A tryptophan on a strand of the phage PVL protein, our target, offers a broad aromatic surface at the site where a nanobody is modelled to bind. Other strand residues and part of a helix surround it. All structures and outcomes here are computed, not measured, with each substitution's effect inferred from a model of the complex.

Target sequence: MVKIKTIKKMNLPELIQWGWDNEAIGRFEGDKGSLVLFDANSWVISNKFVCSEEFFEVEFEEEITEDTKIANLVQVYKEDNNTFVSAWTSDTIEEINALTKRNGCSSIAFYMLNDDLSMTLIWRNGEIVG

Starting nanobody: QVKLQESGGGLVQPGGSLRLSCASSVPLSSFNNLGWYRQAPGKQRELVAGIILRSITVYADSVKGRFTISRDDAKNTVFLQMNSLTTEDTAVYYCNAQRVSDGRFYHYWGQGTQVTVSS

Co-folded model of the target and the binder:
């Protein structure tokens, strides 16, 4: 089961709600220097006043599906007897497959392009791979 | 009109080197993907090397470490440096470019250049 790390920006109310819902423990630093702490008893404190325009980045780990938007996808597809490689940005496997099918082609595989430029196979012959 | 023209093929001994060129009539940045394909007699055309996302290179396993694809945007030219050639590399080599526009896949092919590796 292949998972992807995503980052979501949250303001303080969103961060607090997320943290309590997920029993978060630890420190979260905002883009204006606030440090928000969730302790083991679900108490919340900040090192300073937090303005409504400050945002906190929270990292998620999610299972990849055909509907997951991925920053860079590498596609292997077939047209007649030719195999081609293509790349897509900020797209889903589902959208690319729909477009590929409309062009009379079929996808063989998808890879996720990682930050270090390595590729991870995530879909083959109609199925997400794990 | 998009036009691709290959050059640099020829006869070479095993272990030798060749450099193929593919000149484009339009800027290379107008394409989504660039690549070299080859077709040996009686076989299907296969990908040899490609450039995706402007700079990411991919290679067929059979040529990894021996072949290098590159591009020169100022000259609108794609190159394939082929080293340590073997008789199994004998084929017609084709330049290919892909454009995706308005939901359609466009492929542009050159005419091909023959590479023959023979002792």
């Amino acid at each position: 089961m292949v998972k992807i790390k995503t980052i979501k920006k949250m303001n303080l109310p969103e961060l607090i709600q997320w943290g309590w819902d997920n029993e978060a423990i630890g420190r979260f630093e905002g883009d204006k220097g606030s440090l928000v702490l969730f302790d083991a008893n679900s108490w919340v404190i900040s090192n300073k006043f937090v303005c409504s325009e400050e945002f906190f980045e929270v990292e998620f780990e999610e299972e990849i599906t055909e509907d997951t938007k991925i920053a860079n996808l590498v596609q292997v597809y077939k047209e007649d007897n030719n195999t081609f490689v293509s790349a897509w940005t900020s797209d889903t496997i589902e959208e690319i497959n729909a477009l590929t099918k409309r062009n009379g082609c079929s996808s063989i595989a998808f890879y996720m392009l990682n930050d270090d430029l390595s590729m991870t196979l995530i879909w083959r012959n109609g199925e997400i791979v794990g | 009109q998009v036009k691709l023209q290959e050059s640099g093929g020829g006869l070479v001994q095993p272990g030798g080197s060749l450099r193929l060129s593919c000149a484009s009539s339009v800027p290379l940045s107008s394409f989504n993907n660039l690549g070299w394909y080859r077709q040996a007699p009686g076989k299907q055309r296969e990908l040899v090397a490609g450039i995706i996302l402007r700079s990411i290179t991919v290679y067929a396993d059979s040529v990894k470490g021996r072949f290098t694809i590159s591009r020169d945007d100022a000259k609108n030219t794609v190159f394939l440096q082929m080293n340590s050639l073997t008789t199994e590399d004998t084929a017609v080599y084709y330049c290919n470019a892909q454009r995706v526009s308005d939901g359609r896949f466009y492929h542009y092919w050159g005419q091909g250049t023959q590479v023959t590796v023979s002792s």

Numbering runs sequentially along each chain, not by an antibody scheme. The tryptophan is the target's Trp88, which the binder reaches with Val100 and Phe105 of its CDR3 loop. CDR1, CDR2 and several framework residues meet the neighboring strand surface. Each variant alters the binder and is compared with the baseline, the best design up to that point.

Consider Gly103Met. Predicted verdict: a large loss. In the baseline, this CDR3 glycine hydrogen-bonds through its backbone to Asn103 on the target's helix, whereas the variant cannot be placed with confidence. Methionine has backbone atoms too, so the likely trouble is that a side chain crowds the loop or disfavors a bend that glycine allows.

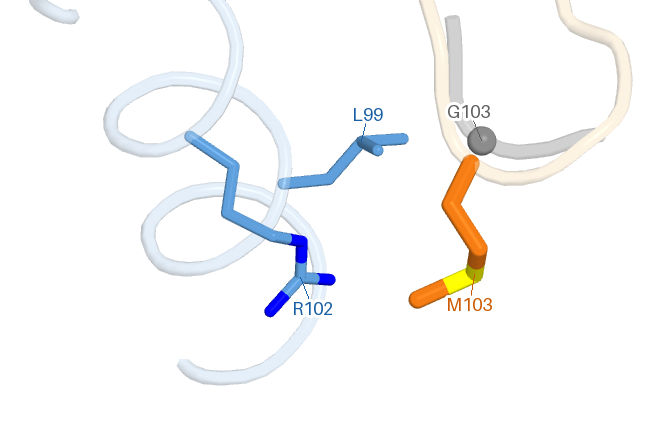
Gly103Met near the target's Leu99 and Arg102, with the old residue in gray, the new one in orange and target residues in blue. The close-ups each come from a single predicted structure, whose polar contacts are dashed; the discussion ignores those that don't recur across predictions.

The binder is altered by Gln98Leu. Its predicted grip on the target is thereby loosened. Glutamine at this CDR3 position hydrogen-bonds to the target's Tyr77, while leucine only grazes Tyr77 and Ser86. A hydrocarbon side chain cannot pair with either hydroxyl, and it seems to offer too little packing in return. We keep glutamine.

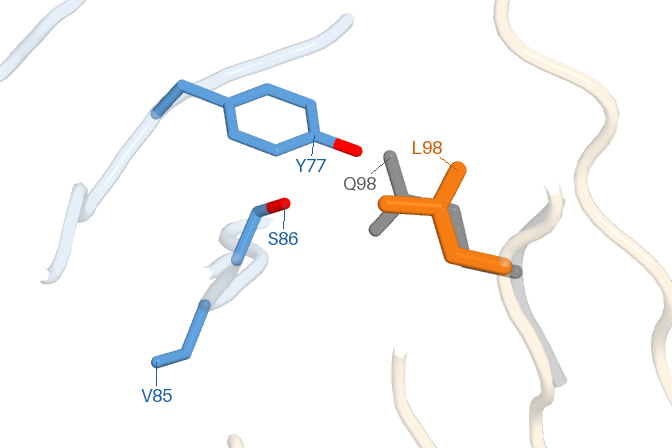
Gln98Leu beside the target's Tyr77, Val85 and Ser86.

Incorporating Asn33Tyr and His107Met is expected to reduce affinity sharply. In the baseline, Asn33 of CDR1 hydrogen-bonds to the target's Ser86, and His107 of CDR3 hydrogen-bonds to the target's Tyr77 while resting against Phe84. The variant has no dependable pose. Tyrosine is much bulkier than asparagine, and methionine lacks histidine's polar ring, so either could be responsible.

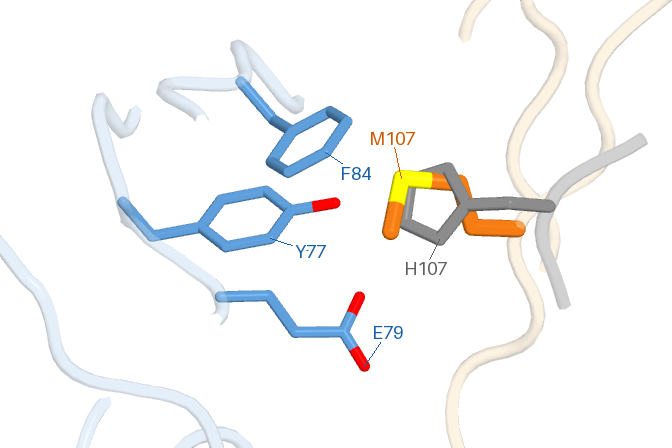
His107Met with the target's Tyr77, Glu79 and Phe84.

All told, the Leu53Gln variant is predicted to bind the target more weakly. Leucine, in CDR2, lies against the target's Asn72 and Ala87, and glutamine retains only Ala87. The binder's Ile56 also loses contact with the target's Leu117. Notice that a nearby asparagine does not guarantee a hydrogen bond: this spot appears to prefer nonpolar packing, and leucine stays.

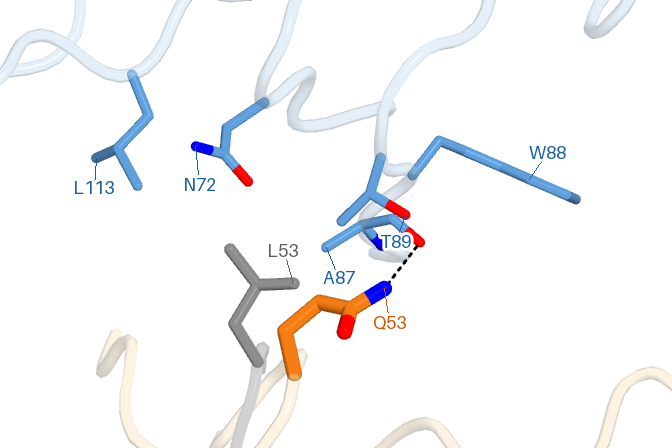
Leu53Gln among the target's Asn72, Ala87, Trp88, Thr89 and Leu113.

Two changes are made to the binder: Ile52Leu and Leu53Phe. The modelled outcome for binding is a steep decline. The baseline's Ile52 covers the target's Val74, Val85 and Ala87, with Leu53 alongside, but the altered CDR2 yields no trustworthy arrangement. Both new residues are hydrophobic, which points to shape as the problem. We cannot tell whether the shifted branch or the larger ring matters more.

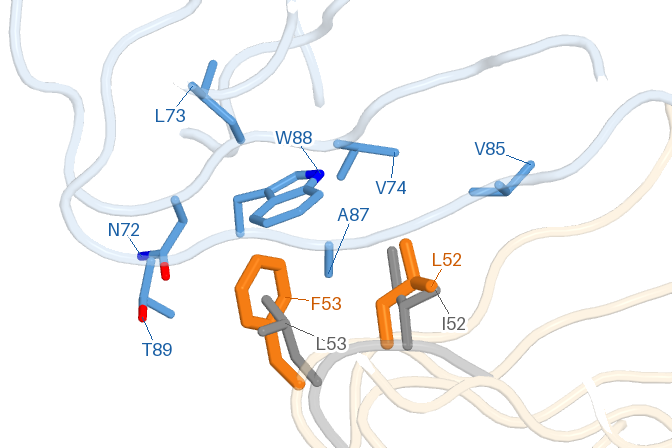
Ile52Leu and Leu53Phe near the target's Asn72, Val74, Val85 and Ala87.

Consider Ile56Arg with Gly103Val. Predicted verdict: a large loss. Ile56, in CDR2, ordinarily touches the target's Leu117, and arginine brings a charge to that nonpolar contact. Valine puts a branched side chain where glycine makes its backbone bond to the target's Asn103. No reliable complex emerges. The result agrees with Gly103Met, although it does not isolate either substitution.

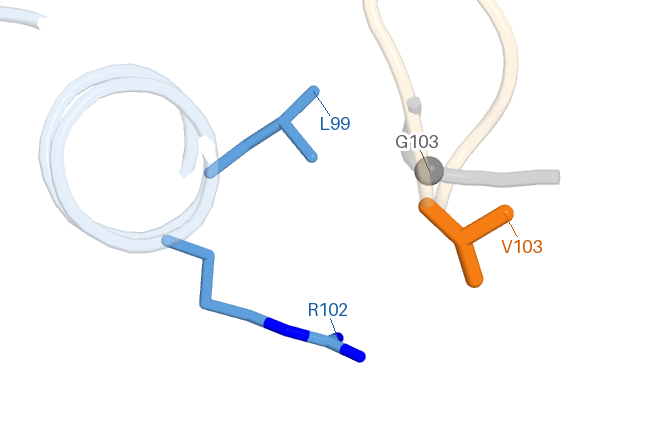
Gly103Val near the target's Leu99 and Arg102.

The binder is altered by Leu53Tyr and Phe105Tyr. Its predicted grip is thereby greatly loosened. In the baseline, Phe105 nestles among the target's Tyr77, Trp88, Leu99, Thr100 and Asn103, and its backbone hydrogen-bonds to Asn103. The variant adds a hydroxyl to that ring and also replaces the leucine against the target's Asn72 and Ala87 with something larger. Its placement is uncertain, and this pair alone cannot tell us which tyrosine is at fault.

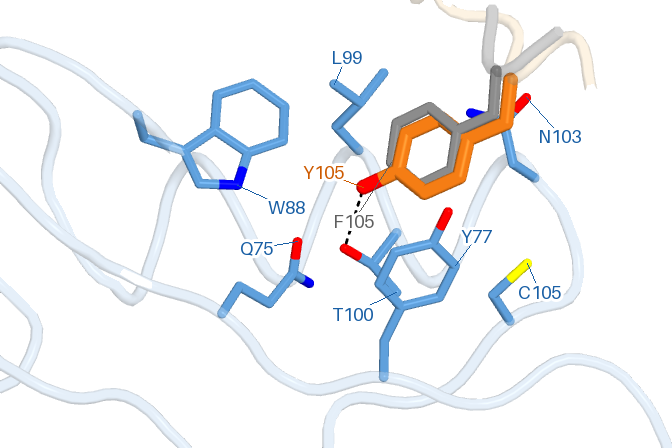
Phe105Tyr surrounded by target residues including Tyr77, Trp88, Leu99, Thr100 and Asn103.

Incorporating Asn33Gly and Phe105Val should, by prediction, cut affinity severely. Glycine removes the side chain that bonds to the target's Ser86, and valine is probably too short to span the pocket between the target's Trp88 and its helix. Contacts in CDR1 and CDR3 are put at risk together, and the model settles on no convincing pose.

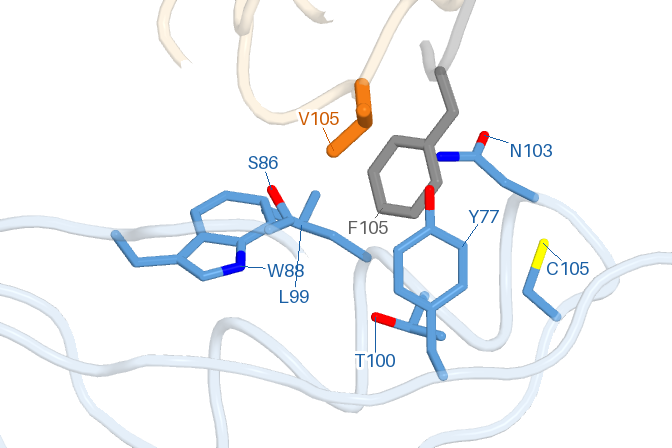
Phe105Val with the target's Tyr77, Trp88, Leu99 and Asn103, among others.

All told, the variant with Ile56Thr and Arg104Leu is expected to bind far more weakly. Threonine makes the contact with the target's Leu117 smaller and more polar, while leucine replaces a CDR3 arginine that only brushes the target's Asn103. The modelled complex becomes unreliable. Such modest baseline contacts do not explain so large an effect.

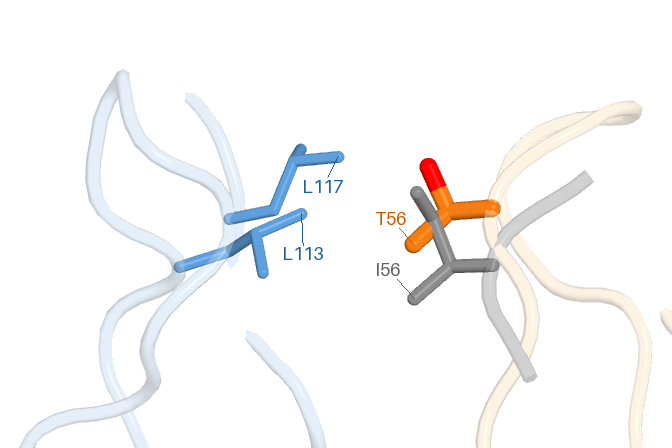
Ile56Thr beside the target's Leu113 and Leu117.

Two changes are made to the binder: Ile56Asp and Gln98Tyr. The computed outcome for binding is a steep decline. Aspartate sets a negative charge where isoleucine meets the target's Leu117, and tyrosine sets a bulky ring where glutamine bonds to the target's Tyr77. Either is a plausible misfit, but with no credible pose we cannot separate them.

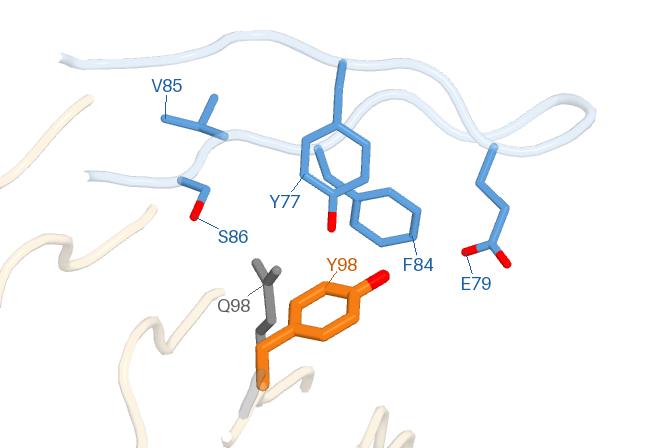
Gln98Tyr, laid onto the earlier design's pose, with the target's Tyr77, Glu79, Phe84, Val85 and Ser86.

Consider Phe105Tyr on its own. Predicted verdict: a large loss. Phenylalanine fills the pocket lined by the target's Tyr77, Trp88 and helix residues, yet a single added hydroxyl leaves the binder without a secure placement. Presumably the pocket lacks either room or a partner for that group. This substitution could by itself account for the earlier result with Leu53Tyr.

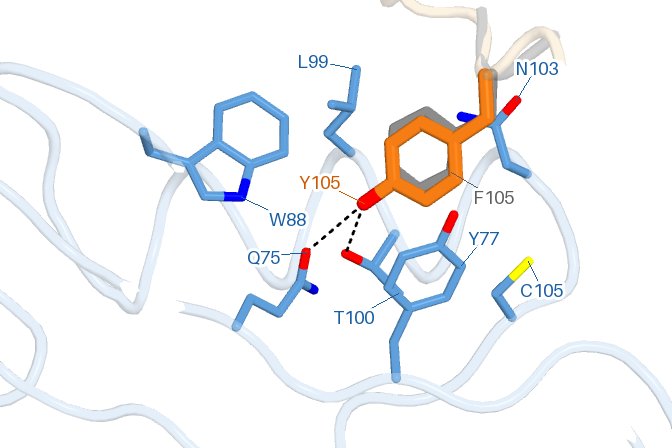
Phe105Tyr with target residues including Gln75, Tyr77, Trp88, Leu99 and Cys105.

The binder is altered by Ile56Val and Val58Ile. Its predicted grip is thereby tightened. In CDR2, position 56 goes from resting against the target's Leu117 to skimming Leu113 and Leu117. Position 58 goes from faint contact with the target's Met119 to packing against Val85. The framework's Gln44 meanwhile loses contact with the target's Asn81. Moving nonpolar bulk toward Val85 may suit the surface better, though neither substitution is tested alone. Both enter the baseline.

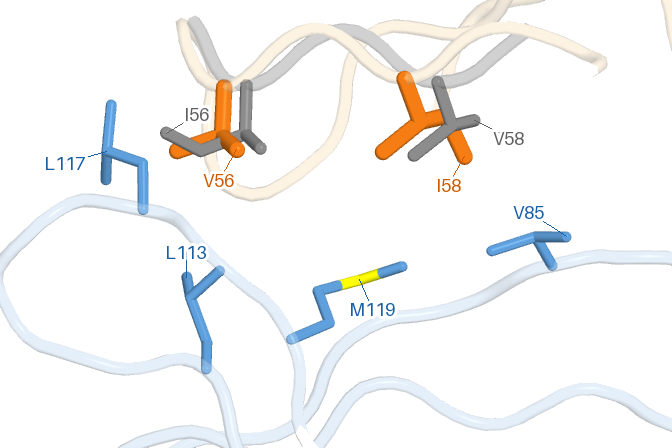
Ile56Val and Val58Ile with the target's Val85, Leu113, Leu117 and Met119.

Incorporating Phe105Pro is expected to reduce affinity sharply. Proline removes the aromatic ring that sits against the target's Tyr77 and Trp88. It also restricts the backbone and lacks an amide hydrogen, at a position whose backbone bonds to the target's Asn103. Any of these could explain why no well-defined pose appears, and phenylalanine is retained.

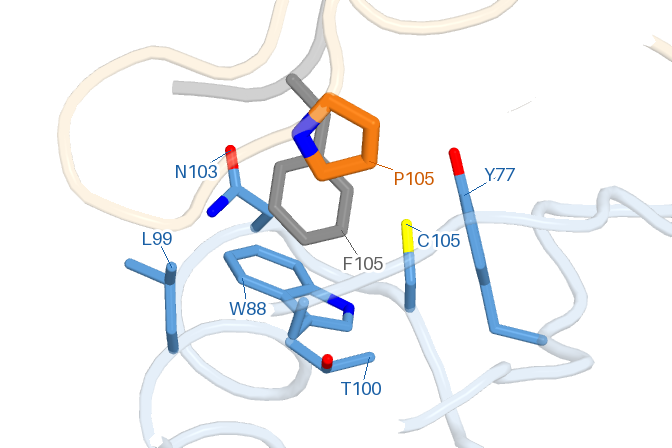
Phe105Pro, laid onto the earlier design's pose, among the target's Tyr77, Trp88, Leu99, Thr100, Asn103 and Cys105.

All told, the Asn33Glu variant is predicted to bind the target more strongly. Glutamate keeps asparagine's packing and hydrogen bond with the target's Ser86 and adds a hydrogen bond to the backbone of Ala87. Its longer reach and its carboxylate, a good acceptor, probably allow this. Elsewhere, the binder's Tyr37 gains a bond to the backbone of the target's Thr83, and the binder's Gln98 switches its bond from the target's Tyr77 to Ser86. Glu33 joins the baseline.

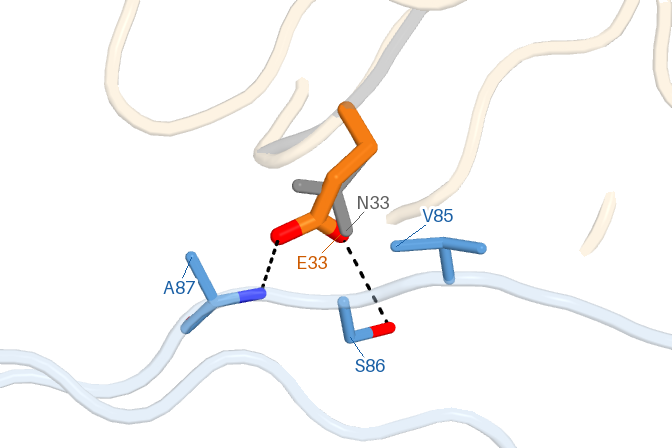
Asn33Glu beside the target's Val85, Ser86 and Ala87.

Two changes are made to the binder: Ile52Val and Phe105Val. The modelled outcome for binding is a steep decline. Ile52 now lies against the target's Val74 and Ala87, and Phe105 still occupies the pocket by the target's Trp88. Shrinking both leaves the pose in doubt. The other results at position 105 make the lost ring the likelier cause, but Ile52Val is not tested separately. The baseline stands.

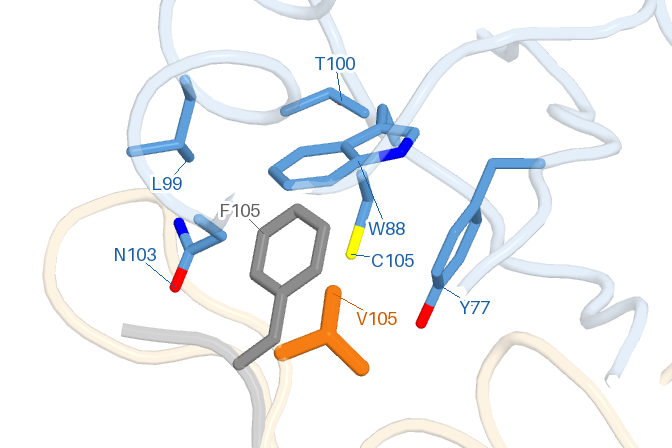
Phe105Val, laid onto the earlier design's pose, with the target's Tyr77, Trp88, Leu99, Thr100, Asn103 and Cys105.

The best design overall carries Asn33Glu, Ile56Val and Val58Ile. It is predicted to bind far better than the starting nanobody, and its interface is modelled with confidence.

Final nanobody: QVKLQESGGGLVQPGGSLRLSCASSVPLSSFNELGWYRQAPGKQRELVAGIILRSVTIYADSVKGRFTISRDDAKNTVFLQMNSLTTEDTAVYYCNAQRVSDGRFYHYWGQGTQVTVSS

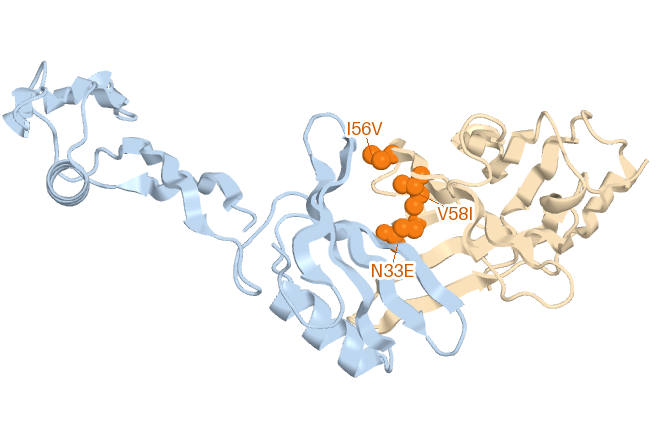
The whole final complex, with the target in pale blue, the binder in pale orange and the side chains that differ from the start as orange spheres.

What does this target want? The predictions favor phenylalanine at binder position 105, filling the pocket formed by the target's Tyr77, Trp88, Leu99, Thr100 and Asn103. They also favor glycine at binder position 103, where the loop's backbone bonds to the helix.

Along the target's strand, they favor hydrogen-bonding side chains. The binder's Glu33 engages Ser86 and the Ala87 backbone, and its Gln98 engages Ser86 and the Val85 backbone. The binder's His107 bonds to the target's Tyr77 and Glu79, though it is never varied alone. In CDR2 the preference is for aliphatic residues: Ile52 and Leu53 over the target's Val74, Ala87 and Asn72, and Val56 paired with an Ile58 that reaches the target's Val85. The framework's Tyr37, Leu47 and Trp109, all left untested, cover the target's Phe84 and Val85.

The clearest things to avoid in the binder, by these predictions, are tyrosine or proline at 105, methionine at 103, leucine at 98 and glutamine at 53. Valine at 105, aromatic rings at 53 and polar or charged residues at 56 are also suspect, but that evidence comes only from paired substitutions.